Nanobody replacements against a DUF7878 domain from Robertmurraya

The surface this nanobody covers on the DUF7878 domain-containing protein from Robertmurraya has two parts. One is a set of strands and loops, mostly near the N-terminus, with a mixture of basic and acidic side chains. The other is a helical face rich in glutamate and aspartate.

Target sequence: MNPLRLEFKLHKYISVDRKLIKQRNGKLLVDIQGDFEMYIHNKCFFKEPSLALLELGVALTKWDRVRDFTYYTIEHDEREGPLLTFNNKGEKGWRLFSIWQLFESEDSLSIEMITTEVESFLQDLDEELVNTYGFNIEGFLNRKIGFFGI

Starting nanobody (VHH): QVQLQESGGGLVQAGGSLRLSCTASGRTFSRYNMGWFRQAPGKEREFVATVTARVGVTDYADSVKGRFTISRDNAKNTVYLQMNSLKPEDTAVYYCAASLLSDFRDLSNIDYWGQGTQVTVSS

The two are predicted to dock like this:
Amino acid sequence: MNPLRLEFKLHKYISVDRKLIKQRNGKLLVDIQGDFEMYIHNKCFFKEPSLALLELGVALTKWDRVRDFTYYTIEHDEREGPLLTFNNKGEKGWRLFSIWQLFESEDSLSIEMITTEVESFLQDLDEELVNTYGFNIEGFLNRKIGFFGI
Amino acid sequence: QVQLQESGGGLVQAGGSLRLSCTASGRTFSRYNMGWFRQAPGKEREFVATVTARVGVTDYADSVKGRFTISRDNAKNTVYLQMNSLKPEDTAVYYCAASLLSDFRDLSNIDYWGQGTQVTVSS
């Protein structure tokens, strides 16, 4: 059984400018928000009621699944530390970390456990993005964005 | 949009059993955490049981542990509550609930509610 579980809920009632949606504008990285929760062995490790879910989804899509993953959100000062990391500790396994974590995780997760749950999360996020906004992460990334890099 | 419909309520003698069913229509059932709540007259709605999406992790209120069992069948878009060793204090309207977030002890997380089904346990 995979001990890692990612849960999220898009804030569908937050006003997002329809012009930005048509453009696949880079400001959507900040504007598309929702609840995000991470459980390790059914214990809540990290919980954020207003996270930039498209931004996180893009970061996870770009992760090569081999090197450490580190996510800083544009919404917070990165000097406070990363919002989420997956760190390879070699034979001990992988460790999760967040500046907002509720407890210390152990070096016990396999890359397969992490990548399986990440892919499930991304698939679910794509479905919600399509249903809510009419695009998935690939579609967002493959369309030219007028304010790229914001 | 998800719509939830309960069935299986009724009148039963103390010590008896009932099985409640809740069928979901609409969006993908397999992504929702599912659960049961109950409300007796004059009381607040209370958590009974939950089963998480995908992995199927269960949690129960202390008052029903060992007597009630929650399960789900994603192929039928259905969640069940098997209620054994029923007591008069189990008398309530039972509500099916769904949420994308698994913490059902926080009622503000619940996205959809069913209409409710009456369970009456006579002494």

Nothing here is measured in a lab: the structures are modelled, and every effect is judged by computation. Residues are numbered sequentially along each chain, not by an antibody scheme.

In the starting model, the binder's Arg27 and Arg31 in CDR1 and Arg54 in CDR2 form salt bridges to the helical face, at target Asp124 and Glu128. Val55 and Val57 of CDR2 rest against target Met1 and Asn42, respectively. CDR3 covers the strands, with Leu101 lying across them, Ser102 hydrogen bonding to target Arg5 and Glu7, and Leu100, Asn109 and Asp111 gathered around target Lys9. Each candidate is made from, and compared with, the best design so far, called the parent.

1. R27H in CDR1, together with T52A in CDR2, ranks far lower than the starting design, which remains the parent. The binder's Arg27 forms a salt bridge with target Glu128, although it also sits near the like charge of target Lys12. Histidine has neither interaction and only grazes target Asn131. Ala52 gives up the threonine's faint contact with target Arg5, and binder Asp111 stops packing against target Lys9. Losing a long cation beside an acidic helix is a plausible cause, but the two replacements cannot be separated.

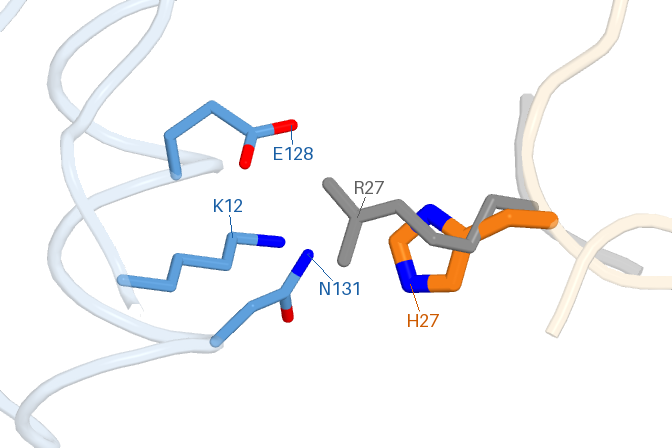
R27H near target Lys12, Glu128 and Asn131, with the old side chain in gray, the new one in orange and the target's residues in blue. These views use one predicted model apiece and draw its polar contacts as dashes; some don't hold up in repeat predictions, and the text doesn't count them.

2. T28N in CDR1 is predicted to be advantageous, and this candidate becomes the parent. The binder's Thr28 has no consistent contact with the target, whereas asparagine just reaches target Glu127 and Glu128. A neutral amide may suit the edge of this acidic patch, though such light contact explains little. Binder Asp111 again loses its packing on target Lys9, so that loss alone need not spoil a design.

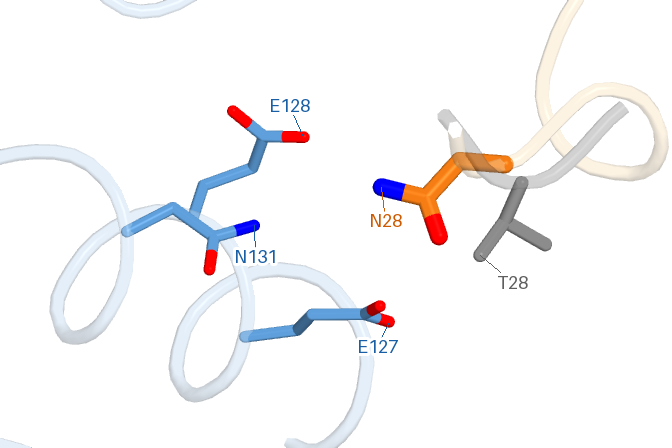
T28N beside target Glu127, Glu128 and Asn131.

3. R27S in CDR1 and R54N in CDR2 are together predicted to be severely damaging, and the parent is kept. In the parent, binder Arg27 hydrogen bonds to target Asn131, and binder Arg54 forms salt bridges with target Glu117 and Asp124. The candidate cannot be placed reliably on the target, so its new contacts are unknown. Both replacements trade a long, positive side chain for a short, neutral one, which probably weakens the attraction to the helical face. How much each contributes is unresolved.

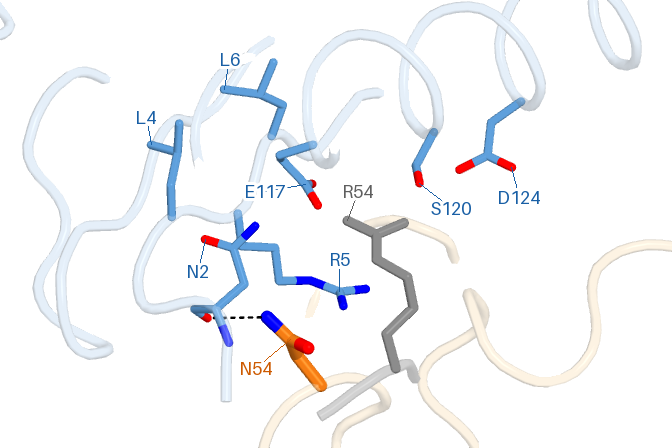
R54N with nearby target residues, including Arg5, Glu117, Ser120 and Asp124.

4. With S30N in CDR1, the candidate ranks about level with the parent and is not carried forward. Neither serine nor asparagine makes a lasting contact with the target from here. Exchanging one small polar residue for another away from the interface seems to matter little.

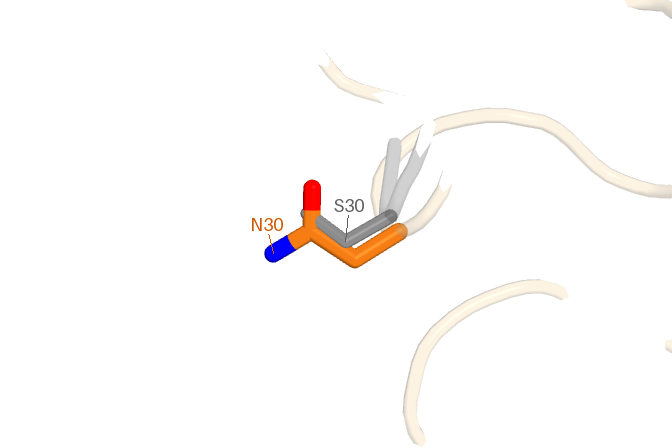
S30N, with no target residue close enough to be drawn.

5. F104M in CDR3 is expected to give a weaker binder, so Phe104 stays. Neither side chain holds a contact with the target, and the binder's Ser102 even gains a hydrogen bond to target Tyr39. The contacts therefore do not explain the result. One possibility is that the aromatic ring supports the shape of CDR3 better than a flexible methionine does.

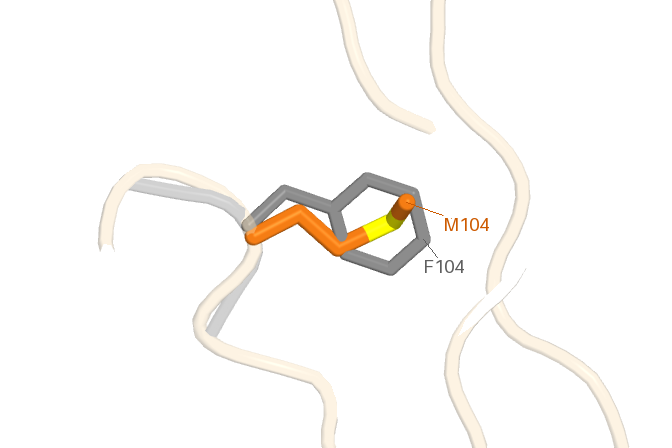
F104M, which has no target residue near enough to show.

6. R54H in CDR2 is predicted to destabilize the complex and is set aside. The arginine's salt bridges to target Glu117 and Asp124 give way to a hydrogen bond from histidine to Asp124. In CDR3, the backbone hydrogen bond between binder Asn109 and target Lys9 also disappears. Histidine is shorter and mostly uncharged at neutral pH, so it is probably a poor substitute for a cation between these carboxylates.

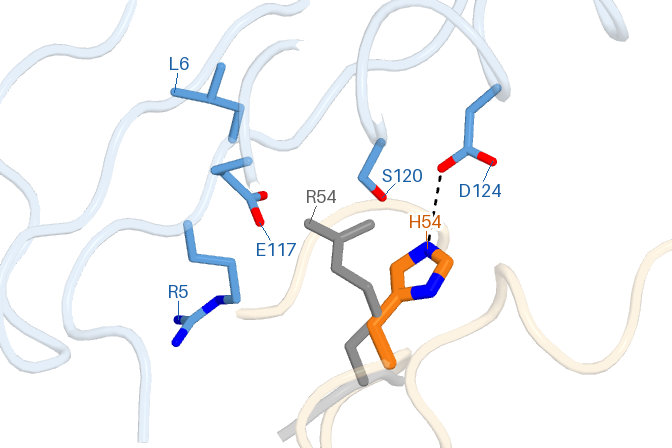
R54H among target Arg5, Leu6, Glu117, Ser120 and Asp124.

7. The candidate carrying R54K in CDR2 and L100P in CDR3 ranks lower, leaving the parent unchanged. Lysine preserves the salt bridges to target Glu117 and Asp124 and adds a hydrogen bond to target Ser120. Proline packs against target Lys9, as leucine does. The visible loss is the backbone hydrogen bond from binder Asn109 to Lys9. That might reflect a small shift in CDR3, but neither replacement can be singled out.

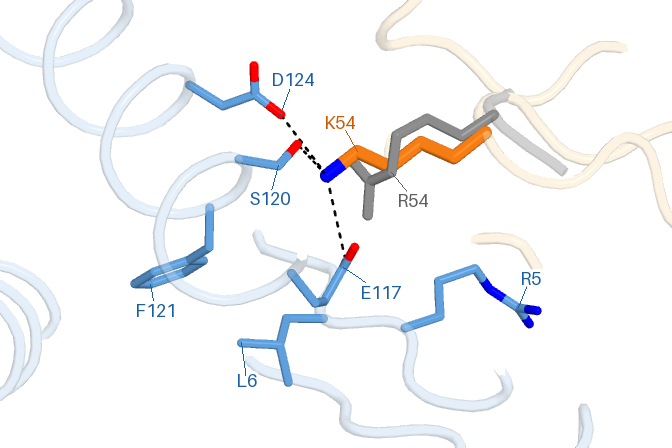
R54K with the surrounding target residues, including Glu117, Ser120, Phe121 and Asp124.

8. T52S and V55H, both in CDR2, are predicted to stabilize the complex, and both pass into the new parent. Where the binder's Val55 only packs on target Met1, histidine packs on Met1 and Asn2 and hydrogen bonds to the backbone of target Leu4 and to target Glu117. An imidazole can both donate and accept hydrogen bonds, which seems to suit this junction of the N-terminus and the helical face. Ser52 packs against target Arg5, which threonine only brushes, and binder Arg54 now packs there too. For now, the gain belongs to the pair.

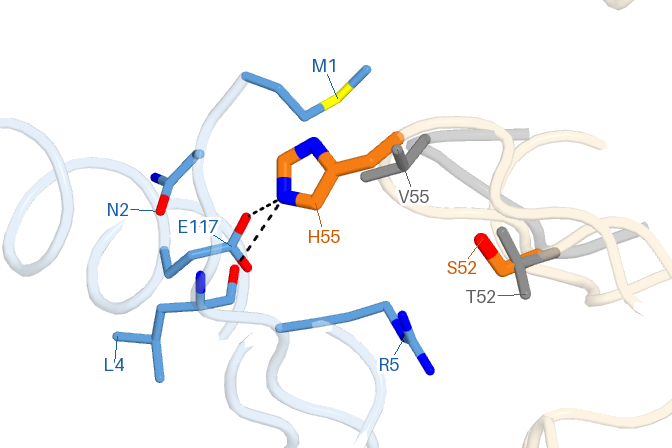
V55H and T52S beside target Met1, Asn2, Leu4, Arg5 and Glu117.

9. L100P, alone in CDR3, is predicted to be tolerated, with no real change in rank, and the parent keeps its leucine. Either residue packs on target Lys9, and in the candidate binder Arg31 gains packing against target Glu128. The position appears to need only some nonpolar surface against the lysine's aliphatic stem, and in this parent the loop accepts proline's restricted backbone.

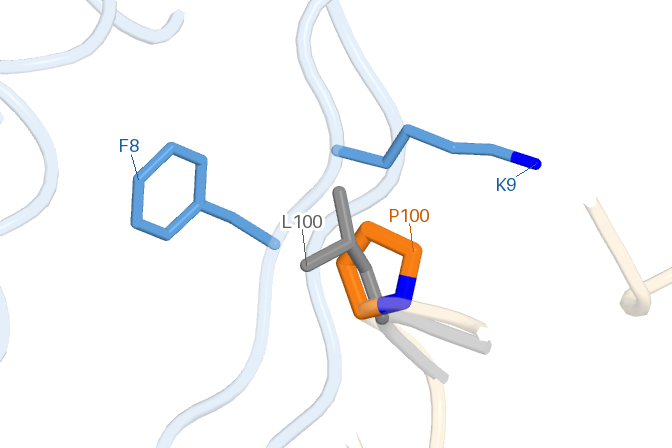
L100P next to target Phe8 and Lys9.

10. R54K by itself in CDR2 is expected neither to help nor to hurt, so Arg54 is retained. In this parent, the arginine packs on target Arg5, forms a salt bridge with target Glu117 and hydrogen bonds to target Ser120. Lysine does all of this, and adds packing on Glu117, a salt bridge to target Asp124 and a hydrogen bond to the backbone of target Leu6. Possibly offsetting that, binder His55 loses its packing on target Asn2 and its hydrogen bond to Glu117. Either long cation seems to serve. Since the parent has changed, the tolerance of R54K and L100P singly does not settle why they ranked lower together in candidate 7.

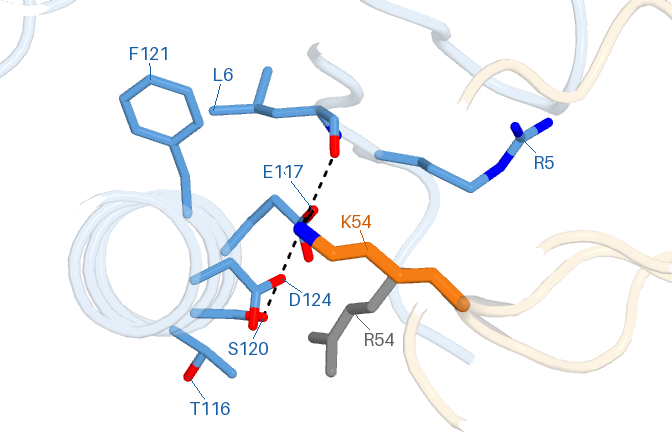
R54K near target Arg5, Leu6, Glu117, Ser120 and Asp124.

11. S52T, which restores the original CDR2 threonine, ranks higher and gives the next parent. Both residues pack on target Arg5, so the contacts offer no clear reason, although threonine's extra methyl group may fill the space better or steady the loop. This candidate differs from candidate 2 only by V55H, which identifies the histidine as the useful replacement in candidate 8.

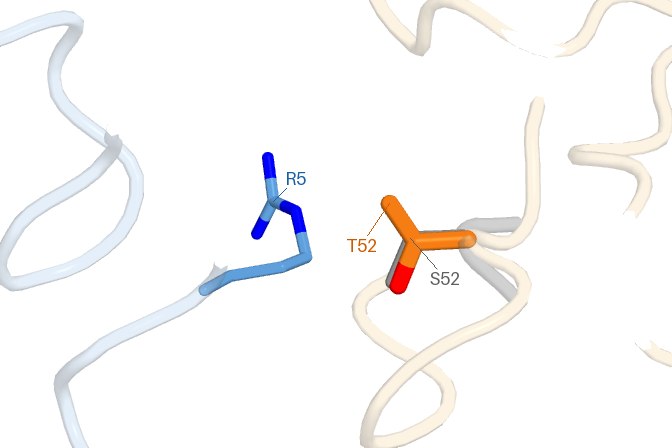
S52T against target Arg5.

12. Combining N28D in CDR1 with V57M in CDR2 is expected to produce a much weaker binder, and neither is kept. The binder's Asn28 lightly touches target Glu127, Glu128 and Asn131, while aspartate holds no contact at all. Met57 keeps the valine's packing on target Asn42 and extends to target Met1, and binder Asp103 gains a salt bridge to target Lys47. Repulsion between Asp28 and the glutamates is a reasonable suspicion, but the bulkier methionine could also be responsible.

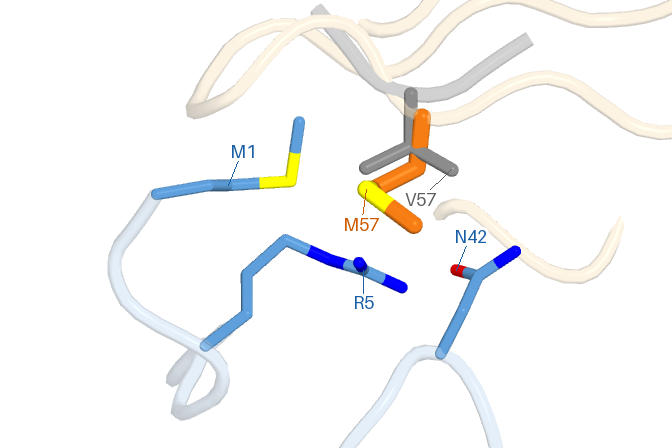
V57M with target Met1, Arg5 and Asn42.

13. D103S in CDR3 is expected to hurt, and the parent stands. The binder's aspartate makes only a glancing contact with target Tyr39. Serine hydrogen bonds to target Glu37, and binder Asn33 gains a hydrogen bond to target Glu7, so the contacts do not account for the decline. The negative charge may be useful near target Lys47, or the aspartate may help organize its own loop.

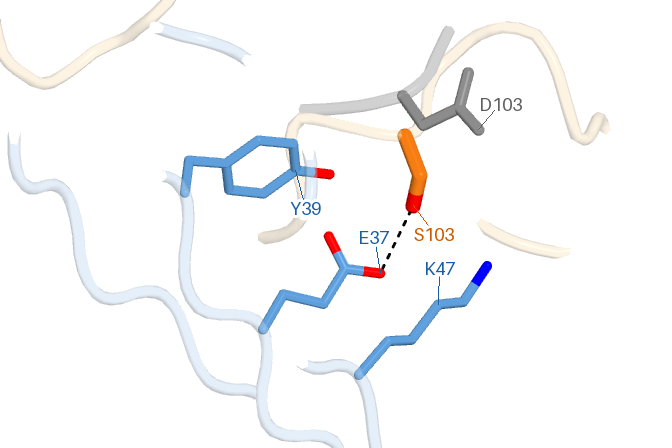
D103S near target Glu37, Tyr39 and Lys47.

14. N33R in CDR1 ranks far below the parent and is dropped. The binder's Asn33 lies just within reach of target Glu7, and with arginine there the model finds no trustworthy binding arrangement. Although Glu7 offers an opposite charge, target Arg5 is also close, and binder Ser102 already hydrogen bonds to both. Crowding or charge repulsion could be the explanation.

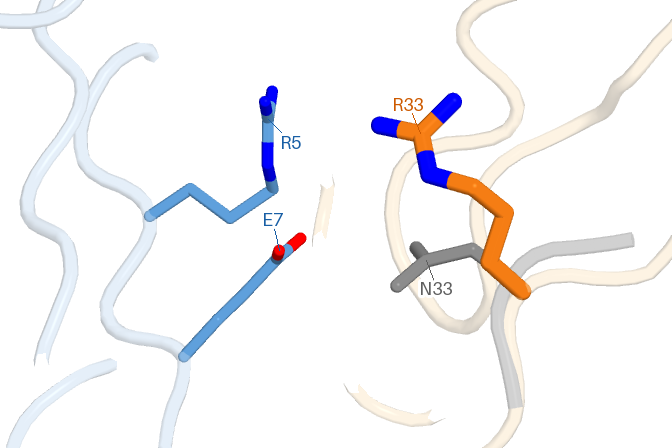
N33R beside target Arg5 and Glu7.

15. R54D and H55K in CDR2 are predicted to destabilize the complex greatly, and the parent is again retained. There, binder Arg54 engages target Arg5, Glu117 and Ser120, while binder His55 packs on target Met1 and Arg5 and hydrogen bonds to Glu117 and the target's Leu4 backbone. The candidate has no dependable placement from which to read contacts. Aspartate would bring a negative charge toward the acidic helix, and lysine would put a positive one near Arg5 in place of a well-connected ring. Either or both could be at fault.

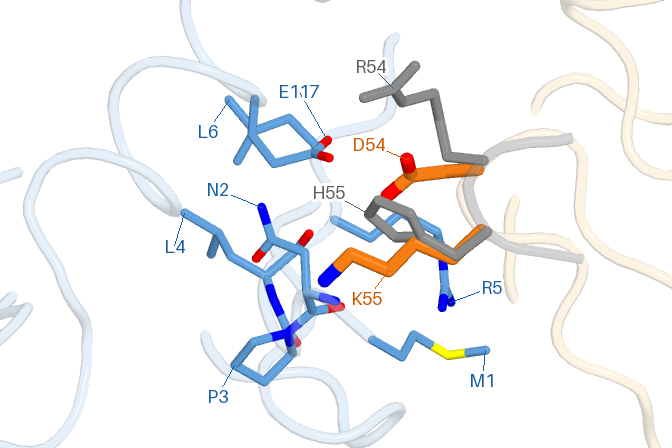
H55K and R54D, with the variant laid onto the parent's pose, near target Met1 through Leu6 and Glu117.

16. D111E in CDR3 leaves the ranking essentially unchanged and is not adopted. The binder's aspartate forms a salt bridge with target Lys9, whereas the longer glutamate packs against that lysine without one. This suggests that the exact geometry of the ion pair is not critical, though both residues keep a negative charge nearby.

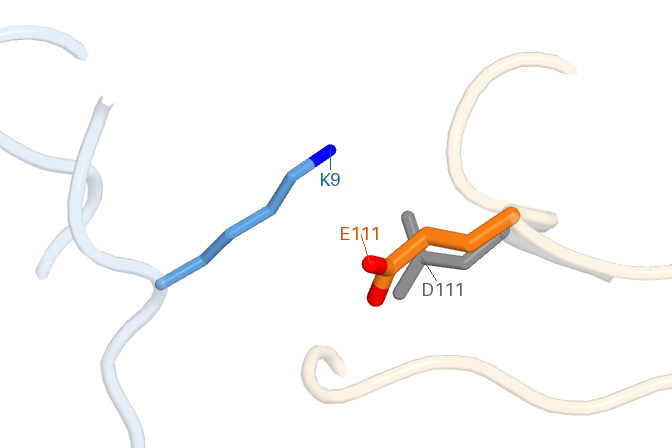
D111E next to target Lys9.

The best design overall is candidate 11, which differs from the start by T28N and V55H. It ranks far higher than the starting nanobody, and its interface is predicted with confidence.

Final nanobody: QVQLQESGGGLVQAGGSLRLSCTASGRNFSRYNMGWFRQAPGKEREFVATVTARHGVTDYADSVKGRFTISRDNAKNTVYLQMNSLKPEDTAVYYCAASLLSDFRDLSNIDYWGQGTQVTVSS

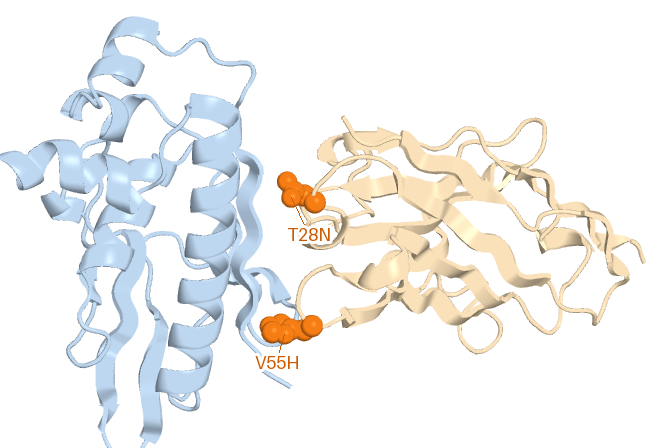
The whole final complex, with the target in pale blue, the binder in pale orange and the side chains that differ from the start as orange spheres.

Against the target's acidic helical face, the predictions favor long, positive side chains with neutral polar neighbors. Binder position 54 takes arginine or, alongside His55, lysine, reaching target Glu117 and Ser120. Binder Arg31 pairs with target Glu128 and packs on target Phe8 and Asp124, though it is never varied. Binder Arg27 hydrogen bonds to target Asn131, and both candidates that remove it rank far lower, each with a second replacement. Asparagine is preferred to threonine at binder position 28. At the target's N-terminus, the models favor histidine at binder position 55, linking the Leu4 backbone to Glu117, with threonine at 52 against Arg5.

On the strands, binder Leu101 covers target Phe8, Lys9, Asp35 and Glu37, and binder Ser102 hydrogen bonds to target Arg5 and Glu7, although neither is tested by replacement. Around target Lys9 there is some freedom, with leucine or proline tolerated at binder position 100 and either acid at 111. The predictions favor keeping the binder's Asn33, Asp103 and Phe104 despite their scant contact with the target. They argue against arginine at 33 and against a short, uncharged residue at 54. Acids at 28 or 54, lysine at 55 and methionine at 57 are also suspect, though each appears only as half of a pair.